Paired edits to a nanobody modelled against an eL8/eL30-family protein

The target was a ribosomal protein eL8/eL30/eS12/Gadd45 domain-containing protein from Lactobacillales.

Target sequence: MIDQTQRALNLIGLSLKAGKLIMGEGLVLAALRQHKLHLVIVAADASDGTRRMLTSKSASYQTPIIEAFSKEAIDQALGRPRTILGVTDVGFAKRLIALLNTQGA

Starting nanobody, numbered sequentially: QVQLQESGGGLVQAGGSLTLSCAVSGLIFSIYTMGWFRQAPGKEREFVAAISASGGSTYYTDSVKGRFTISRDNAKNTVFLQMNSLKPEDTAVYYCAAILPFPGVDPRDPDGYDYWGQGTQVTVSS

The two are predicted to dock like this:
């Protein structure tokens, strides 16, 4: 059985192919300020400073943020070693949160 | 697997106090707006209070302002409703509920909430 983490990584890959995923700190922060994001994902092994900054910014713009995956897992899933992702589609965001909810329990 | 479980309801005399709790499991509690709603017999479910995911914003219906306080403890995955100066009009089943705070979501609108508890009865006698 594929665990929920791998299902979430697969869905992130699909969201990238659909043009619904923004990658990288600068682009994610810009999209966050424009209220274009429905979910921010920060790699769990990102620096403490990065995680705290994005948590604060996401709260300011009332956007959900989840610390999930490693840089390595994201790299393997997307072919890009990213620590910060933004989801622009509400449908993908809801599905990702649902999958990650079971992991976070 | 998402569970919202209310507790702390009961029978209390007018002017008394109760603290309701809602324990939440099966979701990432820290990203949800939490709300309390109530429903008296023969009436529609009505908004009581809500608290943002960070705890930085709170919302109250006018009839409970100054008497009720919503709070949350993200370490314990629990939201609370402190109810003081209770009146017979506060008699209802109280529900906790959870919603993701996407743009355009109104935390006072029960129709937008995704997850609901089973409810706890609060009865205020005169």
């Amino acid at each position: 059985m594929i665990d929920q983490t791998q299902r979430a990584l697969n869905l992130i890959g699909l969201s990238l192919k659909a043009g619904k995923l923004i990658m990288g700190e600068g682009l994610v922060l810009a999209a966050l300020r424009q209220h274009k994001l429905h979910l921010v994902i920060v790699a769990a092994d990102a620096s403490d400073g990065t995680r705290r900054m994005l948590t604060s910014k996401s709260a300011s713009y009332q956007t959900p943020i989840i610390e999930a995956f490693s840089k390595e897992a994201i790299d393997q899933a997307l072919g890009r070693p990213r620590t910060i992702l933004g989801v622009t589609d509400v449908g993908f965001a809801k599905r990702l949160i649902a999958l990650l909810n079971t992991q976070g329990a | 697997q998402v569970q919202l479980q209310e507790s702390g309801g009961g029978l209390v005399q007018a002017g008394g106090s109760l603290t309701l709790s809602c324990a939440v499991s099966g979701l990432i509690f820290s990203i949800y707006t939490m709300g309390w709603f109530r429903q008296a017999p023969g009436k529609e479910r009505e908004f009581v209070a809500a608290i943002s995911a960070s705890g930085g914003s709170t919302y109250y219906t006018d009839s409970v302002k100054g008497r009720f306080t919503i709070s949350r403890d993200n370490a314990k995955n629990t939201v609370f409703l402190q109810m003081n100066s209770l009146k017979p009009e506060d008699t209802a089943v109280y529900y906790c509920a959870a919603i993701l705070p996407f743009p355009g979501v109104d935390p006072r609108d029960p129709d937008g909430y995704d997850y609901w508890g089973q409810g706890t009865q609060v009865t205020v006698s005169s």

All structures were predicted, and each effect came from comparing computed interfaces rather than from measurement.

The first variant changed binder Ile28 to Leu in CDR1 and Pro101 to Thr in CDR3. Ile28 had packed against target Ile66, Leu100 and Asn101, with a backbone hydrogen bond to Asn101, while Pro101 had grazed target Gln62 and Pro64. Under this variant, interaction with the target was predicted to be disfavoured. No reliable pose emerged. Moving the branch of the isoleucine may have spoiled its fit, or losing proline may have loosened CDR3.

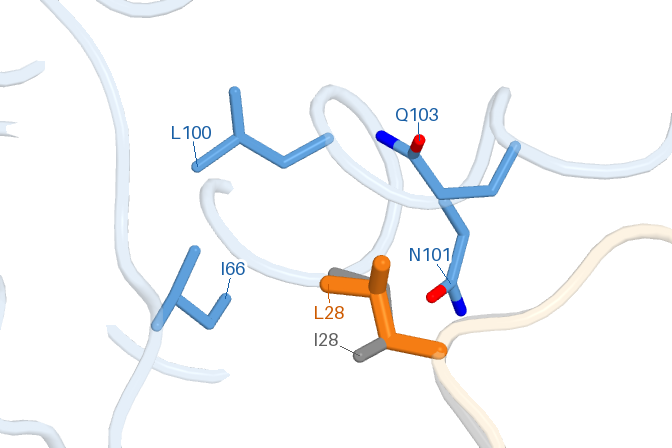
Ile28 to Leu near target Ile66, Leu100, Asn101 and Gln103, with the old side chain gray, the new one orange and target residues blue. Each close-up shows one of several predicted models, with close polar atoms joined by dashes; only those that persist from model to model count as bonds in the text.

The next variant changed Leu27 to Lys and Tyr32 to Arg in CDR1. Both had met target Asn101, the leucine by packing and the tyrosine through a hydrogen bond. Predicted binding deteriorated sharply, and the nanobody could not be placed with confidence. Long, positively charged side chains were probably poor substitutes around this neutral amide.

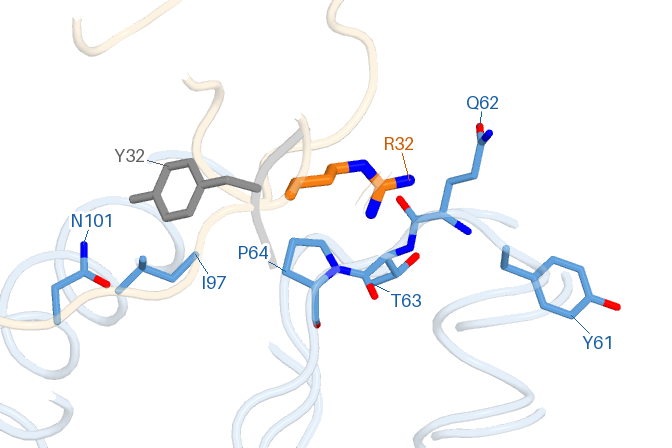
Tyr32 to Arg, laid onto the earlier pose, with target Pro64, Ile97 and Asn101.

Binder Leu27 to Met was combined with Phe102 to Tyr. Leu27 had rested on target Asn101, and Phe102 in CDR3 had packed against target His38, Val90, Ala93 and Lys94. The computed verdict was severe impairment, with no dependable pose. The added hydroxyl may have lacked room or a partner in the largely nonpolar site, although the methionine could also have contributed.

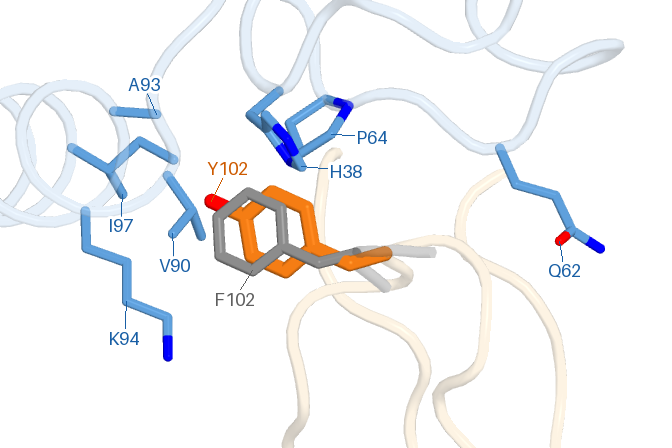
Phe102 to Tyr among target His38, Val90, Ala93 and Lys94.

Gly26 to Pro and Ile31 to Ser both altered CDR1. Gly26 had only brushed target Asn101, whereas Ile31 had packed against target Pro64, Ile66 and Ile97. The edits greatly lowered predicted affinity and left the pose uncertain. Serine was probably too small and polar to cover that hydrophobic patch, and proline may have restricted the loop backbone.

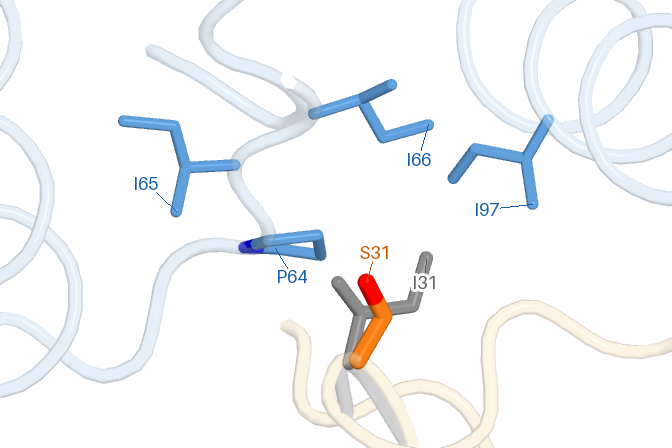
Ile31 to Ser, laid onto the earlier pose, with target Pro64, Ile65, Ile66 and Ile97.

Another variant changed Ala53 to Met in CDR2 and Gly112 to Asp in CDR3, neither of which had made steady contact with the target. Following these edits, predicted binding was enhanced, and the variant became the incumbent. Met53 packed along target Gln62, Thr63 and Pro64, and binder Pro101 now packed on Pro64, while Asp112 made no steady contact. The long, flexible methionine probably covered a loop that alanine could not reach, though its effect was not isolated.

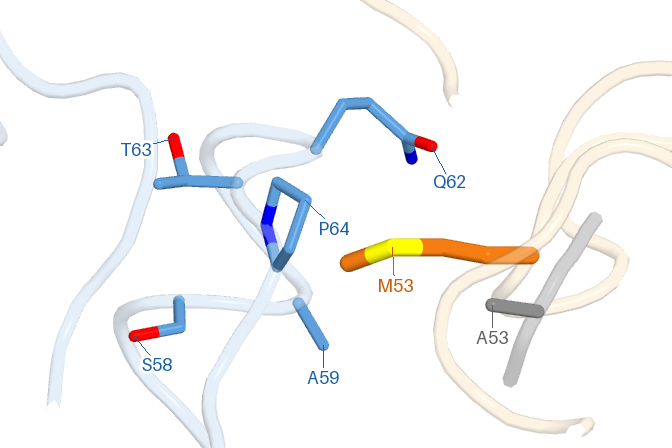
Ala53 to Met beside target Gln62, Thr63 and Pro64.

Binder Tyr32 to Arg was then paired with Leu100 to Ile in CDR3. Tyr32 had hydrogen-bonded to target Asn101, and Leu100 had packed on target Ile97. The variant was predicted to associate far less readily than the incumbent. Ile100 still packed on Ile97, but Arg32 only grazed Ile97 and Asn101. Binder Ile28 also lost target Leu100, and binder Pro101 lost target Pro64. The missing hydrogen bond and looser packing were plausible causes.

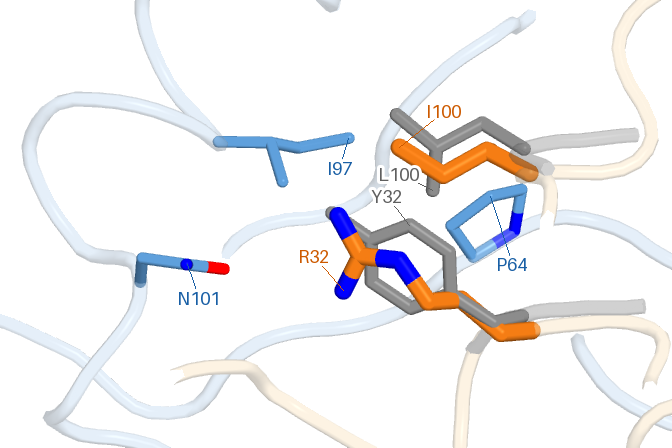
Tyr32 to Arg and Leu100 to Ile near target Pro64, Ile97 and Asn101.

Binder Ile31 to Met and Tyr32 to Gln were tested together. In the incumbent, Ile31 packed against target Pro64, Ile65, Ile66 and Ile97, and Tyr32 bonded to target Asn101. Under these edits, the modelled interaction was strongly disfavoured, and no trustworthy pose was found. Methionine kept hydrophobicity and glutamine could still form hydrogen bonds, so shape and rigidity probably mattered too.

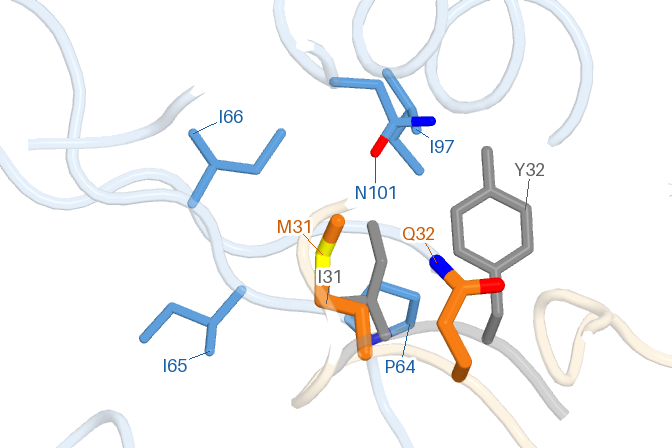
Ile31 to Met and Tyr32 to Gln with target Pro64, Ile65, Ile66, Ile97 and Asn101.

Binder Ile28 to Leu was next combined with Phe102 to Met. Ile28 had contacted target Ile66, Leu100 and Asn101, and Phe102 had lain against target His38, Val90, Ala93 and Lys94. Predicted binding deteriorated. Leu28 kept Ile66 and the backbone hydrogen bond but no longer packed on target Leu100 or Asn101. Met102 lost Ala93, although binder Pro103 gained target Val90. Both replacements were hydrophobic, yet they appeared to fill their sites less completely.

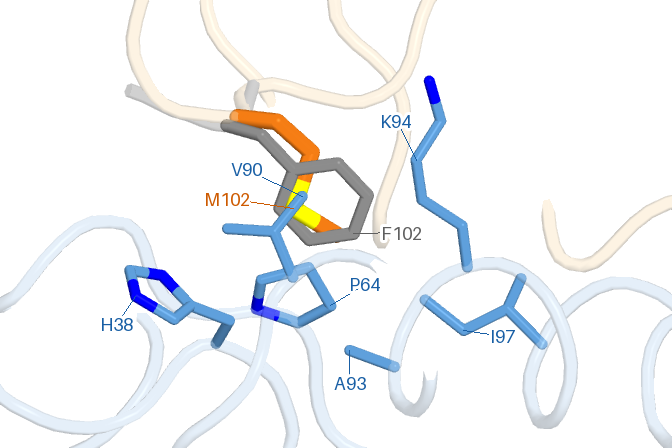
Phe102 to Met among target His38, Val90, Ala93 and Lys94.

Pro101 to Asp and Phe102 to Trp altered adjacent CDR3 residues. The proline had packed on target Pro64, and the phenylalanine on target His38, Val90, Ala93 and Lys94. The predicted result was severe impairment. Asp101 packed against and hydrogen-bonded to target Gln62. Trp102 bonded to the His38 backbone and, through its own backbone, to Gln62, and packed on Pro64, Val90 and Lys94. Binder Pro103 moved from His38 to Gln62. The new hydrogen bonds apparently did not compensate for the rearranged packing.

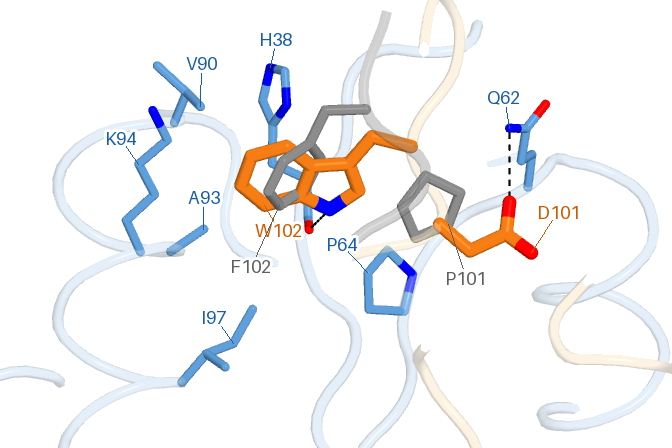
Pro101 to Asp and Phe102 to Trp near target His38, Gln62, Pro64 and Val90, with the old binder laid onto the new pose.

Binder Met53 to Ser accompanied Phe102 to Tyr. Met53 had covered target Gln62, Thr63 and Pro64, while Phe102 had occupied its site at target His38 and Val90. These edits cut predicted affinity steeply and gave no confident placement. Serine probably could not replace the methionine packing, and this second setback with Tyr102 was consistent with an unwelcome hydroxyl.

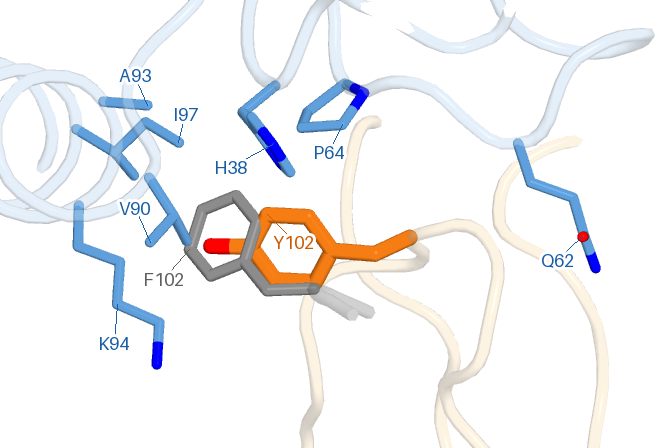
Phe102 to Tyr with target His38, Val90, Ala93 and Lys94.

Ile99 to Val and Asp109 to Arg changed CDR3 residues that had no steady target contact. Following these edits, modelled binding was enhanced, and the variant replaced the incumbent. Neither new residue made steady contact either, so the contacts did not explain the gain. An indirect effect of loop shape or charge was possible.

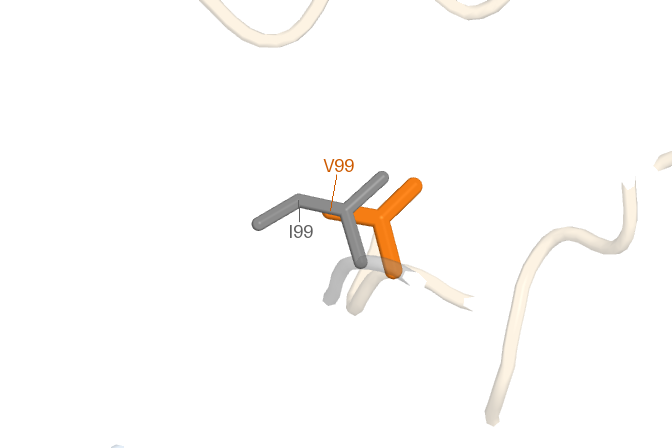
Ile99 to Val, with no target residue close enough to be drawn.

Binder Leu27 to Gln was paired with Phe102 to Asn. Leu27 now only skimmed target Asn101, whereas Phe102 still packed against target His38, Val90, Ala93 and Lys94. The variant was expected to associate far less readily than the incumbent, and its pose was unresolved. Replacing the aromatic ring with a small polar amide was the likelier cause, given its more extensive packing.

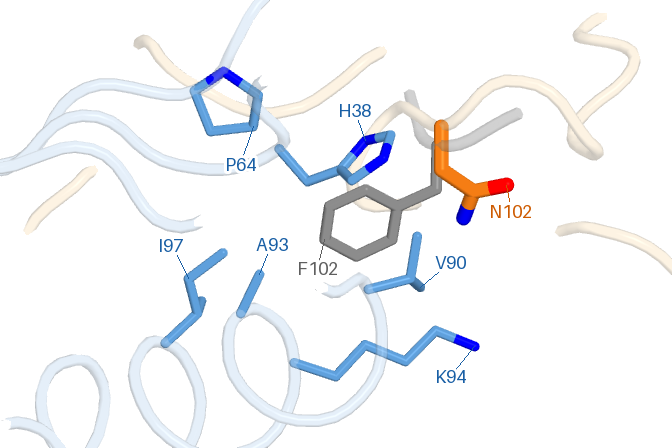
Phe102 to Asn, laid onto the earlier pose, with target His38, Val90, Ala93 and Lys94.

Leu27 to Ser in CDR1 came with Ser52 to Gln in CDR2. The old residues had lightly touched target Asn101 and Gln62, respectively. Under this variant, the computed interaction was disfavoured. Ser27 still grazed Asn101, Gln52 packed on Gln62, and binder Met53 gained a backbone hydrogen bond to Gln62. However, binder Ile28 lost target Leu100, Ile31 lost target Ile66, and Met53 lost target Pro64. The lost nonpolar packing probably outweighed the new contacts.

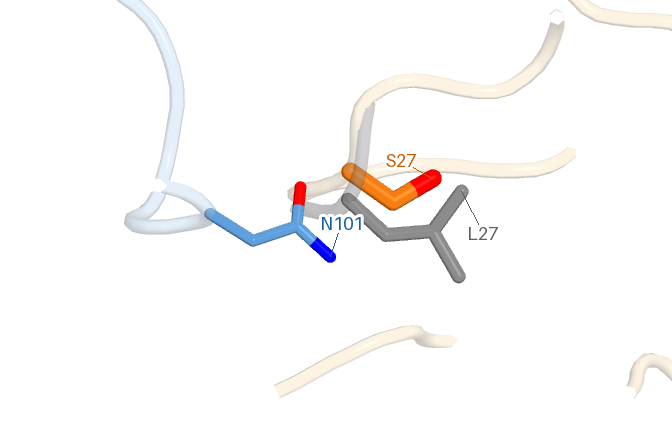
Leu27 to Ser beside target Asn101.

Ile31 to Leu and Thr33 to His were both made in CDR1. Ile31 had packed against target Pro64, Ile65, Ile66 and Ile97, while Thr33 had no steady contact. Predicted binding deteriorated greatly, leaving no reliable pose. The patch may have required the particular branching of isoleucine, or the bulkier histidine may have disturbed neighbouring loops.

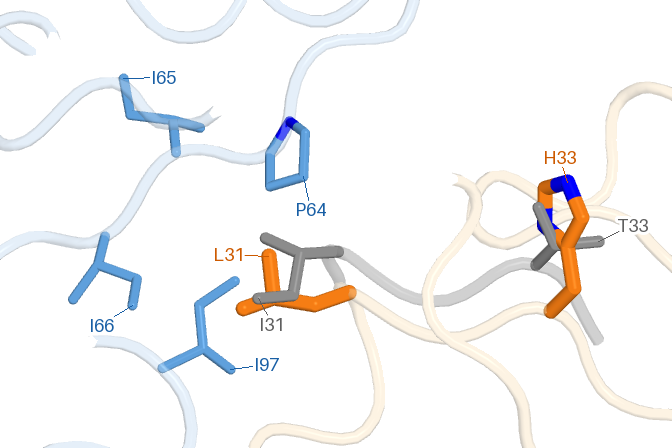
Ile31 to Leu and Thr33 to His near target Pro64, Ile65, Ile66 and Ile97.

Binder Tyr32 to Thr and Phe102 to Ser replaced the residue bonded to target Asn101 and the ring packed against target His38, Val90, Ala93 and Lys94. The modelled verdict was severe impairment. The pose shifted, Thr32 made no steady contact, and Ser102 merely brushed target Thr55 and Ile65. Binder Ile28, Ile31 and Pro103 lost target Leu100, Ile65 and His38, respectively. The aromatic residues had probably helped to fix the nanobody's orientation.

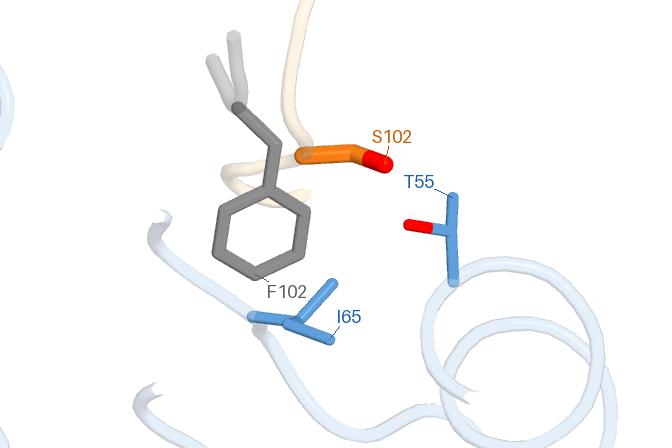
Phe102 to Ser near target Thr55 and Ile65, with the old binder laid onto the new pose.

Binder Ser52 to Gln was then combined with Asp111 to Glu in CDR3. Ser52 had grazed target Gln62, and Asp111 had made no steady contact. The edits raised predicted affinity, and the variant became the incumbent. Gln52 only grazed Gln62 and Glu111 had no steady contact, but binder Met53 and Ser54 gained backbone hydrogen bonds to Gln62. The Met53 bond appeared in both Gln52 variants, suggesting that glutamine helped to position CDR2. The earlier setback may therefore have come from Ser27.

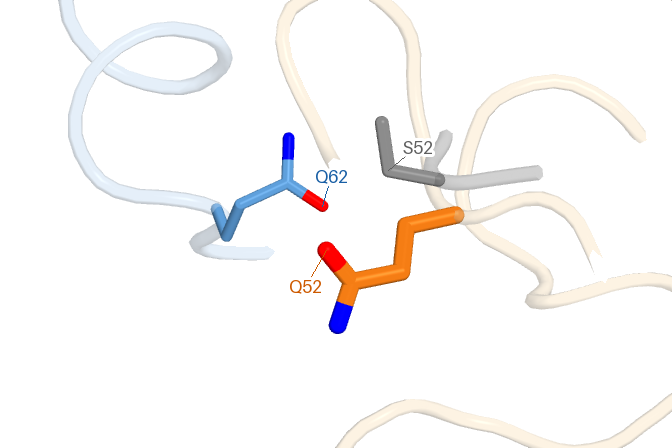
Ser52 to Gln beside target Gln62.

Binder Ile28 to Leu was paired with Tyr32 to Gln. Ile28 now packed on target Ile66, Asn101 and Gly104, and both old residues hydrogen-bonded to Asn101, the isoleucine through its backbone. Following these edits, predicted binding was greatly reduced, and no pose could be trusted. Changing both probably loosened the hold of CDR1 on the target's C-terminal helix.

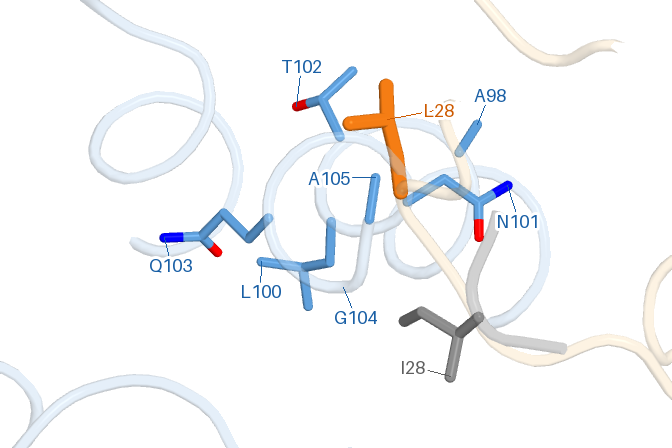
Ile28 to Leu, laid onto the earlier pose, with target Leu100, Asn101 and Gly104.

Gly55 to His and Gly56 to Asn replaced CDR2 glycines that had lightly touched target Gln62. The variant was predicted to associate far less readily than the incumbent. His55 packed on Gln62 and Asn56 made no steady contact, while binder Met53 lost its backbone hydrogen bond to Gln62 and its packing on target Gln62 and Thr63. The glycines had probably allowed a close-fitting turn that larger residues disrupted.

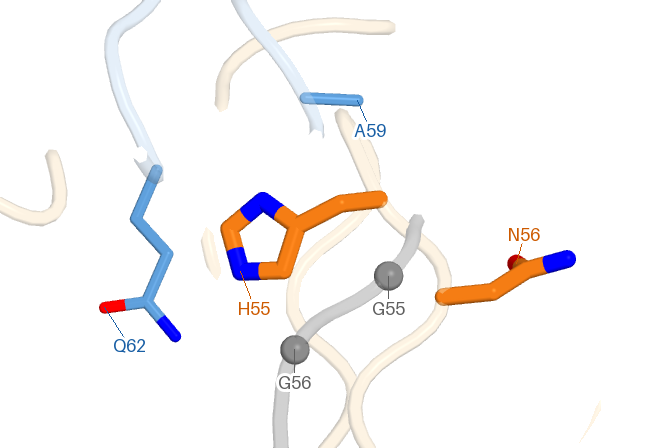
Gly55 to His and Gly56 to Asn near target Ala59 and Gln62.

The best design carried Ser52 to Gln, Ala53 to Met, Ile99 to Val, Asp109 to Arg, Asp111 to Glu and Gly112 to Asp. It was predicted to bind far better than the starting nanobody, with a confidently modelled interface.

Final sequence: QVQLQESGGGLVQAGGSLTLSCAVSGLIFSIYTMGWFRQAPGKEREFVAAIQMSGGSTYYTDSVKGRFTISRDNAKNTVFLQMNSLKPEDTAVYYCAAVLPFPGVDPRRPEDYDYWGQGTQVTVSS

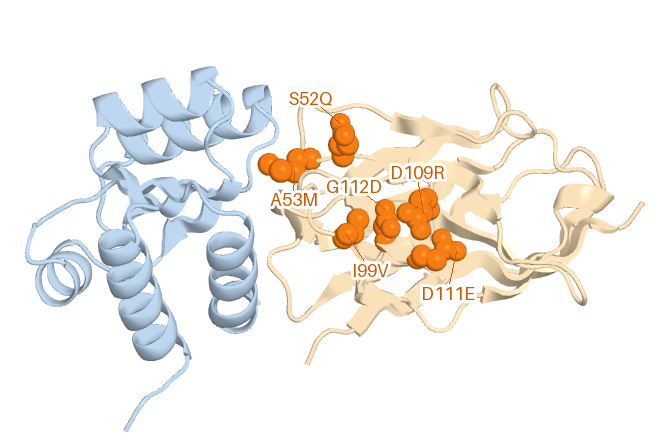
The final complex, with the target pale blue, the binder pale orange and side chains that differ from the start as orange spheres.

Because edits always came in pairs, individual preferences remained inferences. In CDR1, the predictions favoured branched hydrophobic residues, with Ile28 against target Ile66 and Asn101, Ile31 on target Pro64, Ile65, Ile66 and Ile97, and Leu27 at the edge. Target Asn101 was best served by hydrogen bonds from Tyr32 and the Ile28 backbone. In CDR3, they favoured the plain aromatic ring of Phe102 against target His38, Val90, Ala93 and Lys94, flanked by prolines, with binder Leu100 on target Ile97. In CDR2, they favoured a long nonpolar Met53 along target Gln62 to Pro64, backbone hydrogen bonds to Gln62, and glycines at binder positions 55 and 56. They argued against smaller, polar or charged replacements for binder Ile31, Tyr32 and Phe102, and even variants with conservative swaps at Ile28, Ile31 or Phe102 fared worse. Every predicted gain came from editing positions with little or no previous target contact while leaving this core intact.